# Substitutions in a minibinder against a bacterial J domain-containing protein

The target was a bacterial J domain-containing protein.

Target sequence: MDEHFKLQVNSLVKVMDDLDYYQILKLDQMAFDDDIKRAYFEESRLYHPDKYFNEPLEFQTMVTQVFKRVCEAYKVLCDKERRALYTRQISGPDRKKFLRFDLKVLEQERAKKEDEGQTPMGKKYYQLAKAAIQNKDFKGAKINLQLAVKMEPRNSTFAEKLKEVEDVLAMRRKL

Starting binder sequence: SEELERLRRQLRALYLERTKVYNLYRAKGPSKENKAEYDRQQKRLAKEIKKVEKQEKEAEARQ

The predicted pose of the binder on its target:
Amino acid sequence: MDEHFKLQVNSLVKVMDDLDYYQILKLDQMAFDDDIKRAYFEESRLYHPDKYFNEPLEFQTMVTQVFKRVCEAYKVLCDKERRALYTRQISGPDRKKFLRFDLKVLEQERAKKEDEGQTPMGKKYYQLAKAAIQNKDFKGAKINLQLAVKMEPRNSTFAEKLKEVEDVLAMRRKL
Amino acid sequence: SEELERLRRQLRALYLERTKVYNLYRAKGPSKENKAEYDRQQKRLAKEIKKVEKQEKEAEARQ
């Protein structure tokens, strides 16, 4: 066994929790998808535990830890949505919290993203409704939201917003 | 303590540098010049890591 490689594995285990997935794969954050795939194949082949079955158990444990982190890095970076969120989070002030990707964070981000329309007309009517709400024209907002719902009947964001505006209008009638 | 935390930060930086020296050698590939530079850097790092590890153990024992 190459003694320099054993030192490499030993060093990585000690520092990899301080590295982002790009650093694990030895990539720039601007890496292309093909670069990510190539780096993954090279790194996963290098650290694959099956190559080291004759080594002491302590080394096999360490190389397995590195291999798992390489695989984890690829699973996130090969997915456009996961990569985009991950890269934003590690570039922010809380980098250390986000070095390892948590799928629950992605689900929370999806929940924050409102479905503002899938069709050109659905999008248009929703934007008009938002502008009307900002101007406190709730009757105008209702009309545009009704049109948005008609264009996209399964859009839960449109339906929810229409109900909110209807509730505001109902409150006004009681005054 | 502040001394123990400083030594541990220094160790992590040295371990990280050791990984970078290895990765650079992998990227450049073997040549007489590249191997000589690699061996020099590894020897330097091995000595410094050993020194700082000893200091870290001594500082920990004083806690």

All structures and effects on binding described here were predicted by computation, and none was measured in the laboratory.

## Trial 1: P30V

P30V was expected to enhance affinity over the starting design, and the variant became the incumbent. Neither proline nor valine at this binder loop position made a lasting contact with the target, so local contacts did not explain the gain. Elsewhere, binder Tyr25 and Asp39 engaged target His4, and binder Arg18 hydrogen-bonded to the backbone of target Leu7, while polar links to target Gln8 and Glu43 were lost.

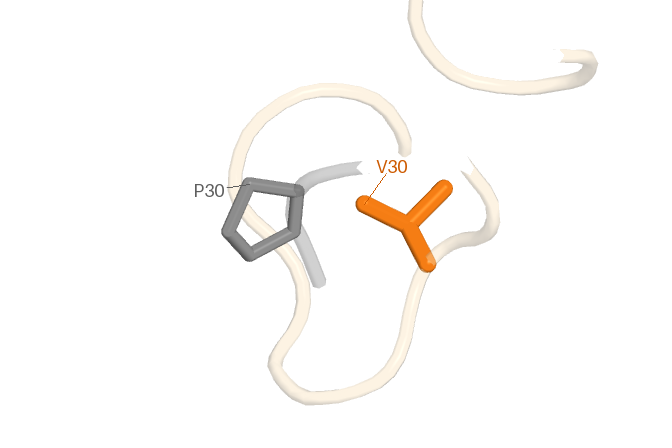
P30V, with the old binder laid onto the new pose, the old side chain gray and the new one orange; target residues, otherwise blue, are too distant to appear. The close-ups each come from a single predicted structure, whose polar contacts are dashed; the text follows the consensus of the predictions, so the two can differ.

## Trial 2: Q42E

The predicted effect of Q42E was strongly negative. In the binder's second helix, glutamate rested against target His4 as glutamine had, but binder Arg18 lost its hydrogen bond to the backbone of target Leu7. The new negative charge may have been unwelcome near the target's Asp2 and Glu3.

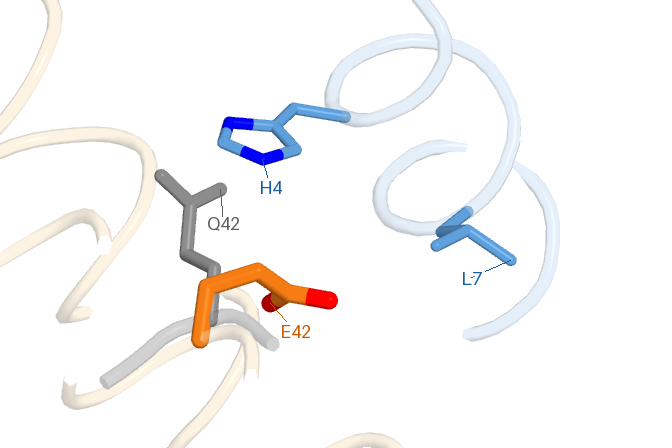
Q42E beside target His4 and Leu7.

## Trial 3: T19I and N34D

Together, T19I and N34D left predicted affinity about the same. In the binder's first helix, Thr19 had touched target Gln8, whereas the more hydrophobic Ile19 met target Ser11 and Leu12. Binder position 34, in the second helix, had no consistent partner before or after. The salt bridge from binder Glu53 to target Lys14 disappeared without a net penalty.

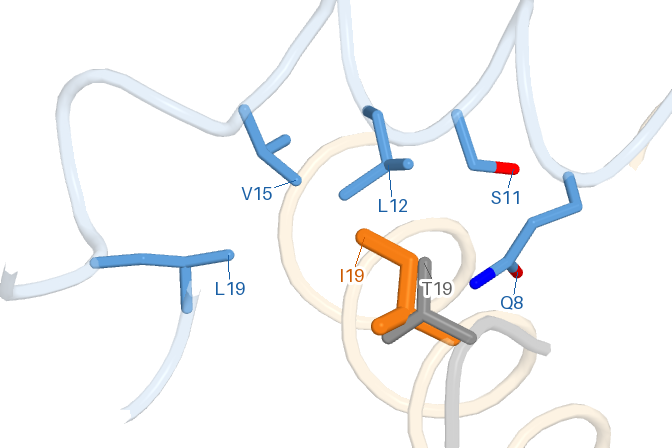
T19I with target Gln8, Ser11, Leu12, Val15 and Leu19.

## Trial 4: Y25F

Y25F was expected to reduce affinity. Tyr25, in the binder's first helix, had leaned on target His4, but phenylalanine, which lacks only the hydroxyl, held no stable contact. The hydrogen bond from binder Asp39 to the same histidine also went. Losing both, with nothing new at His4 to compensate, may account for the decline.

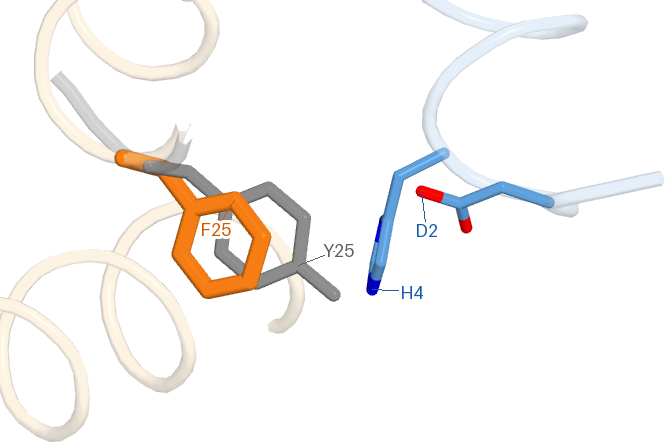
Y25F near target Asp2 and His4.

## Trial 5: Y15T and Y22L

Combining Y15T with Y22L had a large negative predicted effect, and the binder could no longer be placed reliably on the target. In its first helix, Tyr15 had covered target Ser11, Lys14 and Val15, and Tyr22 had covered target His4, Phe5 and Gln8. Replacing both rings with smaller side chains probably removed too much contact surface, although their separate contributions were unresolved.

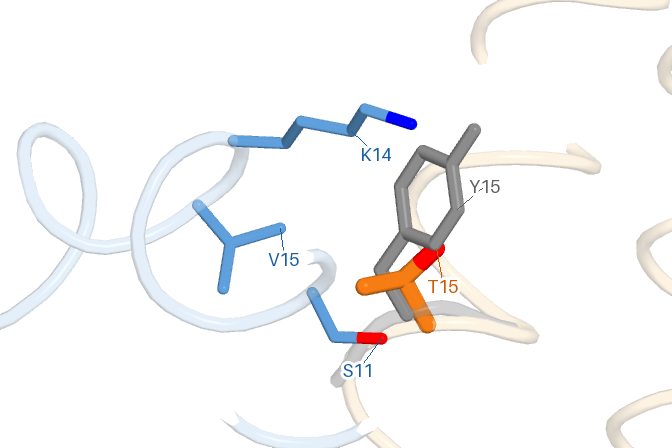
Y15T laid onto the earlier design's pose, with target Ser11, Lys14 and Val15.

## Trial 6: T19I and V52T

No appreciable change in affinity was predicted for T19I with V52T. Binder Ile19 kept threonine's contact with target Gln8 and added target Ser11 and Leu12, while position 52, in the binder's second helix, stayed out of the interface. Polar links to target Lys14 and the Leu7 backbone were lost, possibly offsetting the extra packing.

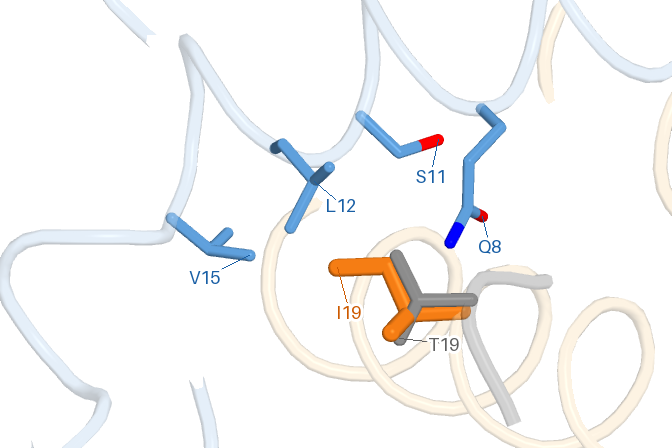
T19I among target Gln8, Ser11, Leu12 and Val15.

## Trial 7: Y15Q and E53G

Y15Q with E53G was expected to reduce affinity sharply, and no dependable bound arrangement emerged. Both replaced binder residues had engaged target Lys14, Tyr15 through packing and a hydrogen bond, and Glu53 through a salt bridge from the second helix. Glutamine offers less nonpolar surface than tyrosine, and glycine tends to destabilize helices, so either could have contributed.

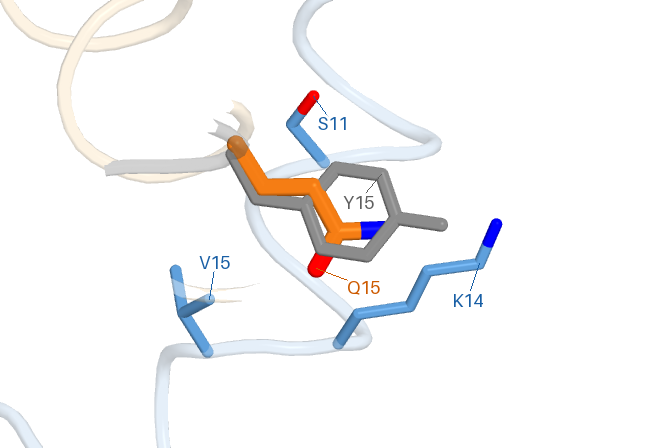
Y15Q overlaid on the earlier design's pose, beside target Ser11, Lys14 and Val15.

## Trial 8: T19H and Y22M

For T19H with Y22M, the predicted effect was strongly negative. Binder His19 reached target Leu12, Val15 and Leu19 in place of Gln8. Binder Met22 retained target His4 and Gln8 but lost Phe5, and binder Tyr15 came away from target Ser11 and Val15. The bulkier histidine, the missing tyrosine ring or both may have disturbed the fit of the first helix.

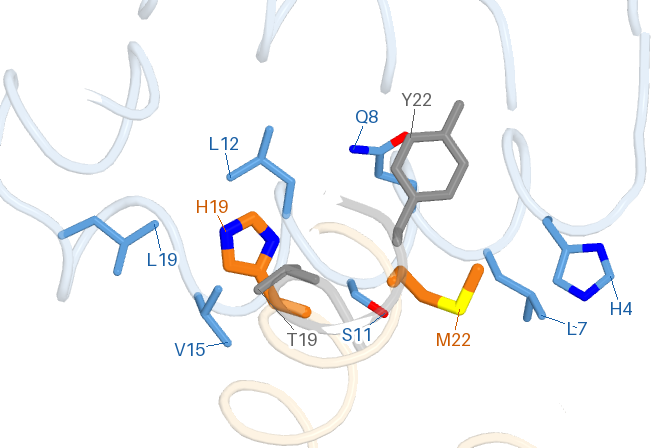
T19H and Y22M facing target residues that include His4, Gln8, Leu12, Val15 and Leu19.

## Trial 9: R18K

R18K was expected to reduce affinity greatly, leaving the binder's placement uncertain. Arg18, in its first helix, had lain against target Leu7 and hydrogen-bonded to that residue's backbone and to target Ser11. Lysine preserves the charge, so the loss suggested that arginine's broad, flat end group or its reach mattered more than charge alone.

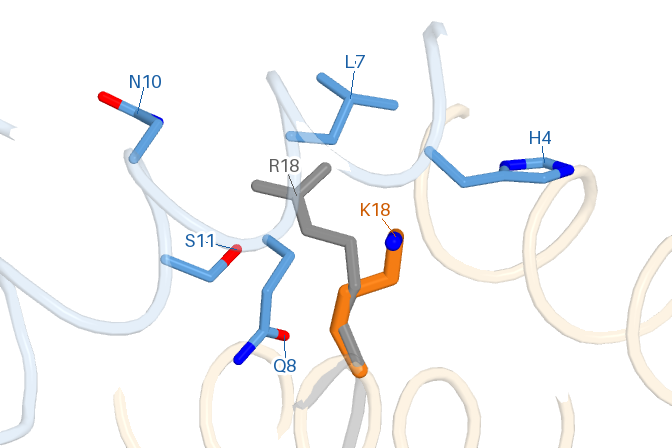
R18K with target His4, Leu7, Gln8, Asn10 and Ser11.

## Trial 10: Y15L

The predicted effect of Y15L was neutral. Binder Leu15 kept the contacts with target Ser11, Lys14 and Val15 but could not form tyrosine's hydrogen bond to Lys14. This implied that nonpolar bulk was the useful feature here, and that the ring and hydroxyl were dispensable.

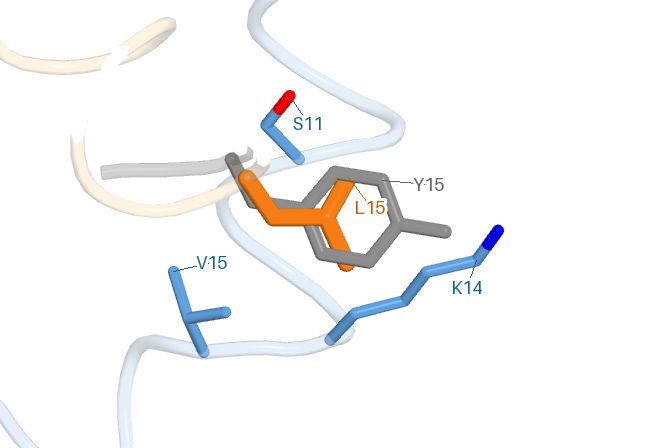
Y15L against target Ser11, Lys14 and Val15.

## Trial 11: R12M and E53K

A large reduction in affinity was expected from R12M with E53K, which yielded no trustworthy complex. Arg12, in the binder's first helix, had only grazed target Val15 and Asp18, while binder Glu53 had paired with target Lys14. Repulsion between that lysine and the new one was a plausible cause, but neither substitution was tested alone.

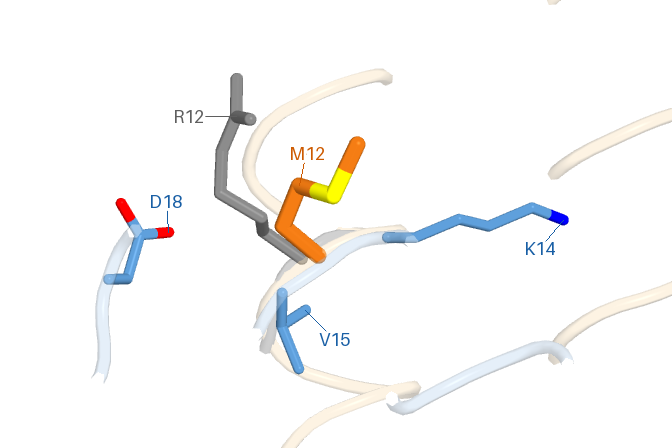
R12M laid onto the earlier design's pose, near target Lys14, Val15 and Asp18.

## Trial 12: R12N and D39N

R12N with D39N also had a strongly negative predicted effect, with no well-defined binding mode. Binder Arg12 had made only marginal contact, and Asp39, in the binder's second helix, had hydrogen-bonded to target His4. Each substitution removed a charge, but asparagine can still form hydrogen bonds, and the old contacts did not explain so large a loss.

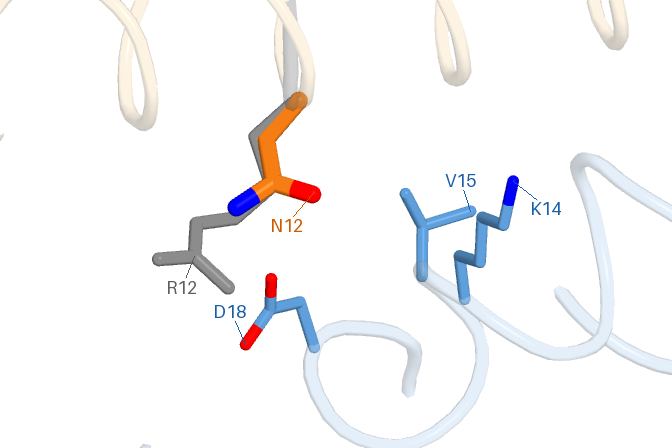
R12N superimposed on the earlier design's pose, with target Lys14, Val15 and Asp18.

## Trial 13: R18F and Y25W

R18F with Y25W was expected to enhance affinity greatly, and both joined P30V in the new incumbent. Binder Phe18 exchanged arginine's hydrogen bonds for a ring lying across target His4, Leu7 and Gln8. Binder Trp25 did not keep tyrosine's contact with target His4, and binder Asp39 also released that histidine. Meanwhile, binder Asn23 regained its hydrogen bond to target Gln8, and binder Arg26 its salt bridge to target Glu43.

A flat, hydrophobic ring plausibly suited the surface around target Leu7 and made up for the contacts lost at His4. Because the substitutions came together, however, the gain could not be assigned to either.

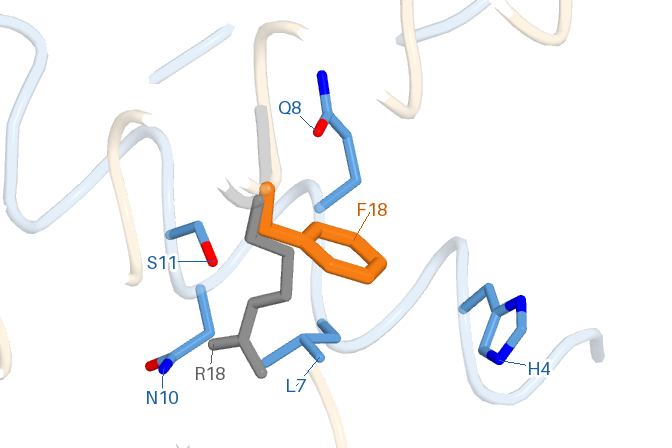
R18F beside target His4, Leu7, Gln8, Asn10 and Ser11.

## Trial 14: A46G

Against the new incumbent, A46G left predicted affinity essentially unchanged. Alanine and glycine at this site in the binder's second helix both merely brushed target Leu7, so the methyl group apparently contributed little. Binder Asn23 lost its hydrogen bond to target Gln8 at no evident cost.

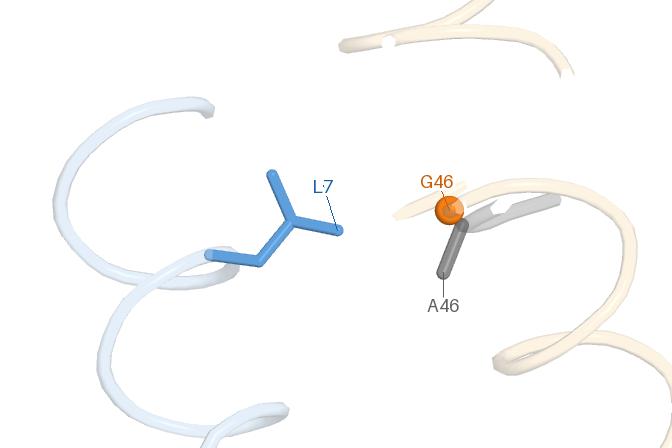
A46G near target Leu7.

## Trial 15: E53I

E53I was expected to reduce affinity substantially. In the incumbent, binder Glu53 only skimmed target Asn10, whereas Ile53 settled against target Lys14 and the binder shifted. Binder Leu11 and Arg12 gained contacts around target Val15, but binder Tyr15, Leu16 and Phe18 lost target Lys14, Val15 and Leu7, respectively. The new packing appeared to be a poor exchange for the old.

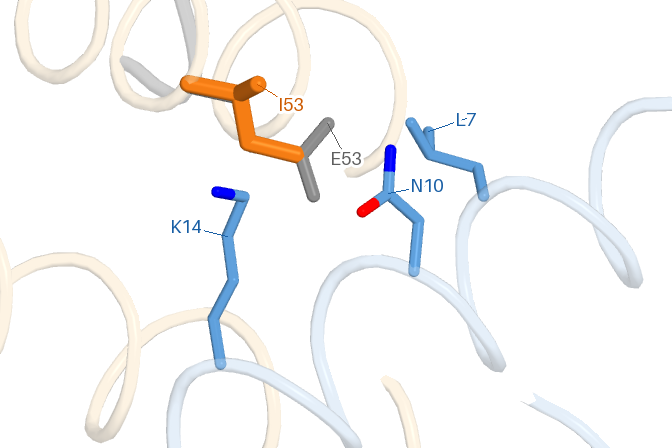
E53I, with the old binder laid onto the new pose, near target Leu7, Asn10 and Lys14.

## Trial 16: E53P

The predicted effect of E53P was likewise strongly negative. Binder Pro53 scarcely reached target Lys14, and the binder again moved, losing the same contacts of its Tyr15, Leu16 and Phe18. Proline can distort a helix, but the similar result with isoleucine suggested that glutamate itself, being polar and helix-friendly, helped maintain the incumbent's arrangement.

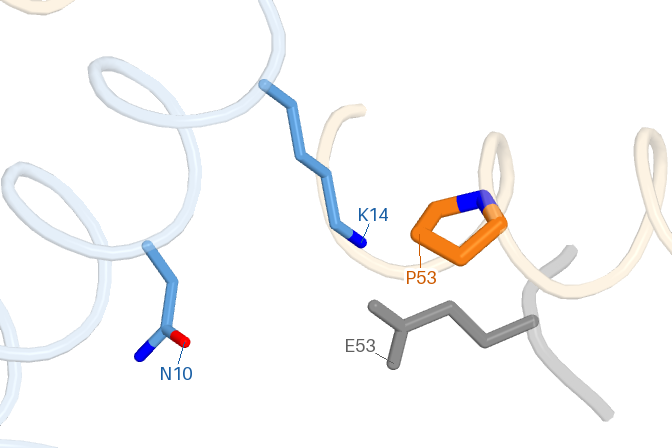
E53P with target Asn10 and Lys14.

## Trial 17: F18E and T19S

F18E with T19S was expected to reduce affinity by a wide margin. Binder Glu18 kept target Leu7 and Gln8 and hydrogen-bonded to target Ser11, but lost the ring's contact with His4. Binder Ser19 hydrogen-bonded to target Gln8, giving up threonine's packing across Gln8, Ser11 and Leu12. The new bonds probably could not repay the loss of nonpolar surface and the cost of partly burying a charge, though the two effects were not separated.

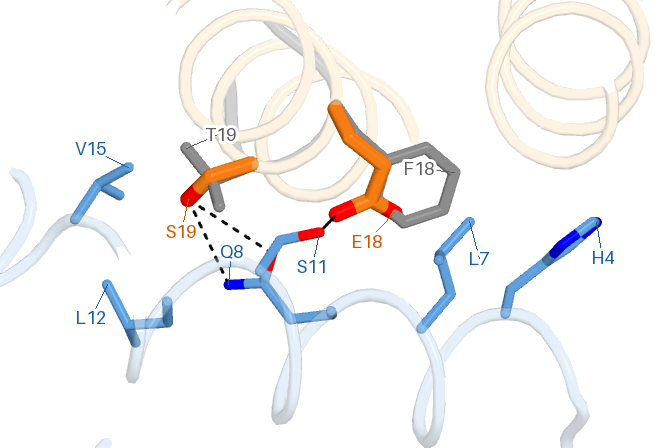
F18E and T19S facing target His4, Leu7, Gln8, Ser11, Leu12 and Val15.

## Trial 18: A46L

With A46L, the predicted effect was neutral. Where alanine had hardly reached target Leu7, the binder's new leucine contacted both Leu7 and Glu3. A salt bridge formed between binder Lys50 and target Glu3, while one between binder Lys28 and target Glu42 was lost. Taken with A46G, this suggested that side-chain size mattered little here.

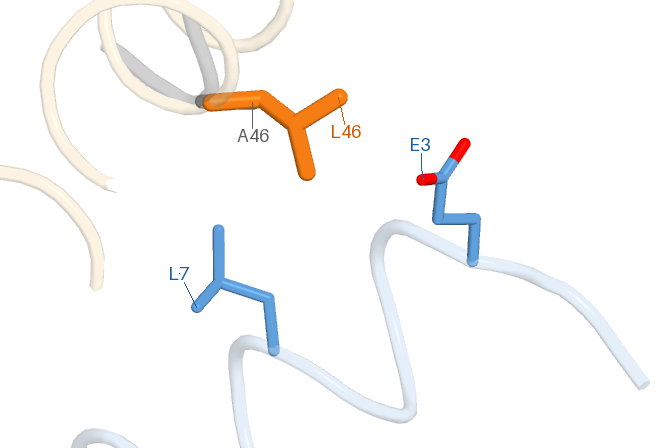
A46L beside target Glu3 and Leu7.

## Trial 19: R12W

R12W was expected neither to enhance nor to reduce affinity appreciably. Binder Trp12 lay against target Val15 and Asp18 and hydrogen-bonded to the latter, where arginine had made only glancing contact. The closer fit brought no predicted benefit, perhaps because this site lay at the rim of the interface.

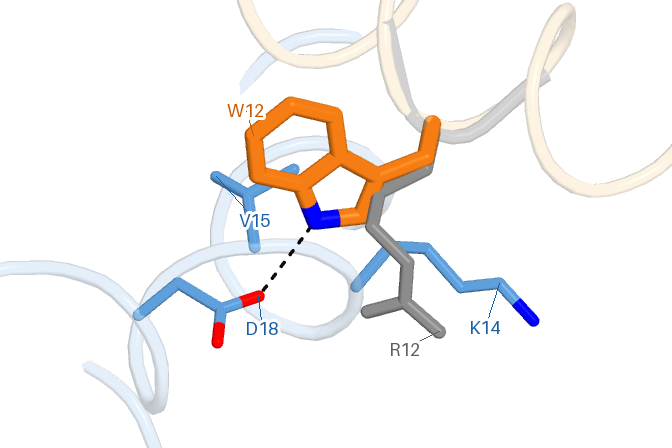
R12W with target Lys14, Val15 and Asp18.

## The final design

The best design was the incumbent from trial 13, carrying R18F, Y25W and P30V. Its interface was modelled with confidence, and its predicted affinity was far above that of the starting design.

Final binder sequence: SEELERLRRQLRALYLEFTKVYNLWRAKGVSKENKAEYDRQQKRLAKEIKKVEKQEKEAEARQ

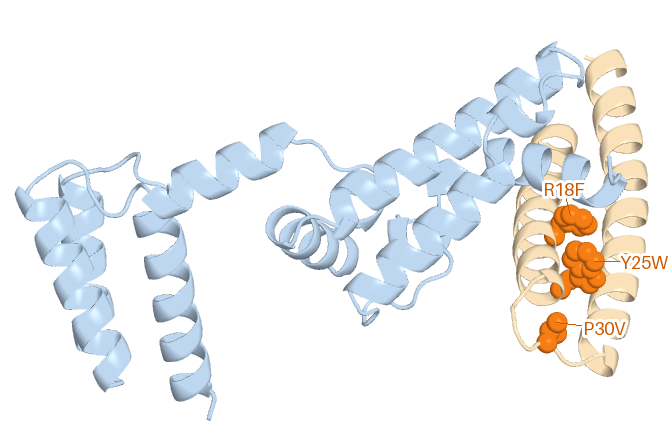
The whole final complex, with the target pale blue, the binder pale orange and the side chains that differ from the start as orange spheres.

## What the target wants from a binder

The predictions favored a binder whose first helix laid aromatic and other uncharged side chains along the target helix from His4 to Val15. At the center, binder Phe18 covered target His4, Leu7 and Gln8, and binder Tyr22 covered target His4, Phe5 and Gln8. Binder position 15 suited a sizeable hydrophobic residue, tyrosine or leucine, against target Ser11 and Lys14, with binder Leu16 on target Val15. Binder position 19 accommodated the beta-branched threonine or isoleucine, whereas histidine and serine appeared only in unfavorable pairs.

Polar contacts bordered this core. Binder Gln42 and Asn23 hydrogen-bonded to target His4 and Gln8, and binder Arg26 and Lys28 formed salt bridges with target Glu43 and Glu42, respectively. The predictions also favored valine at binder position 30 and glutamate at 53, despite little or no direct contact in the final complex. Larger side chains at binder positions 12 and 46 added contacts without improving expected affinity.

On the binder, the predictions argued against lysine at 18, glutamate at 42, isoleucine or proline at 53, and phenylalanine in place of Tyr25. Paired substitutions further suggested avoiding smaller polar residues at 15 and 18, removal of the ring at 22, and R12N together with D39N.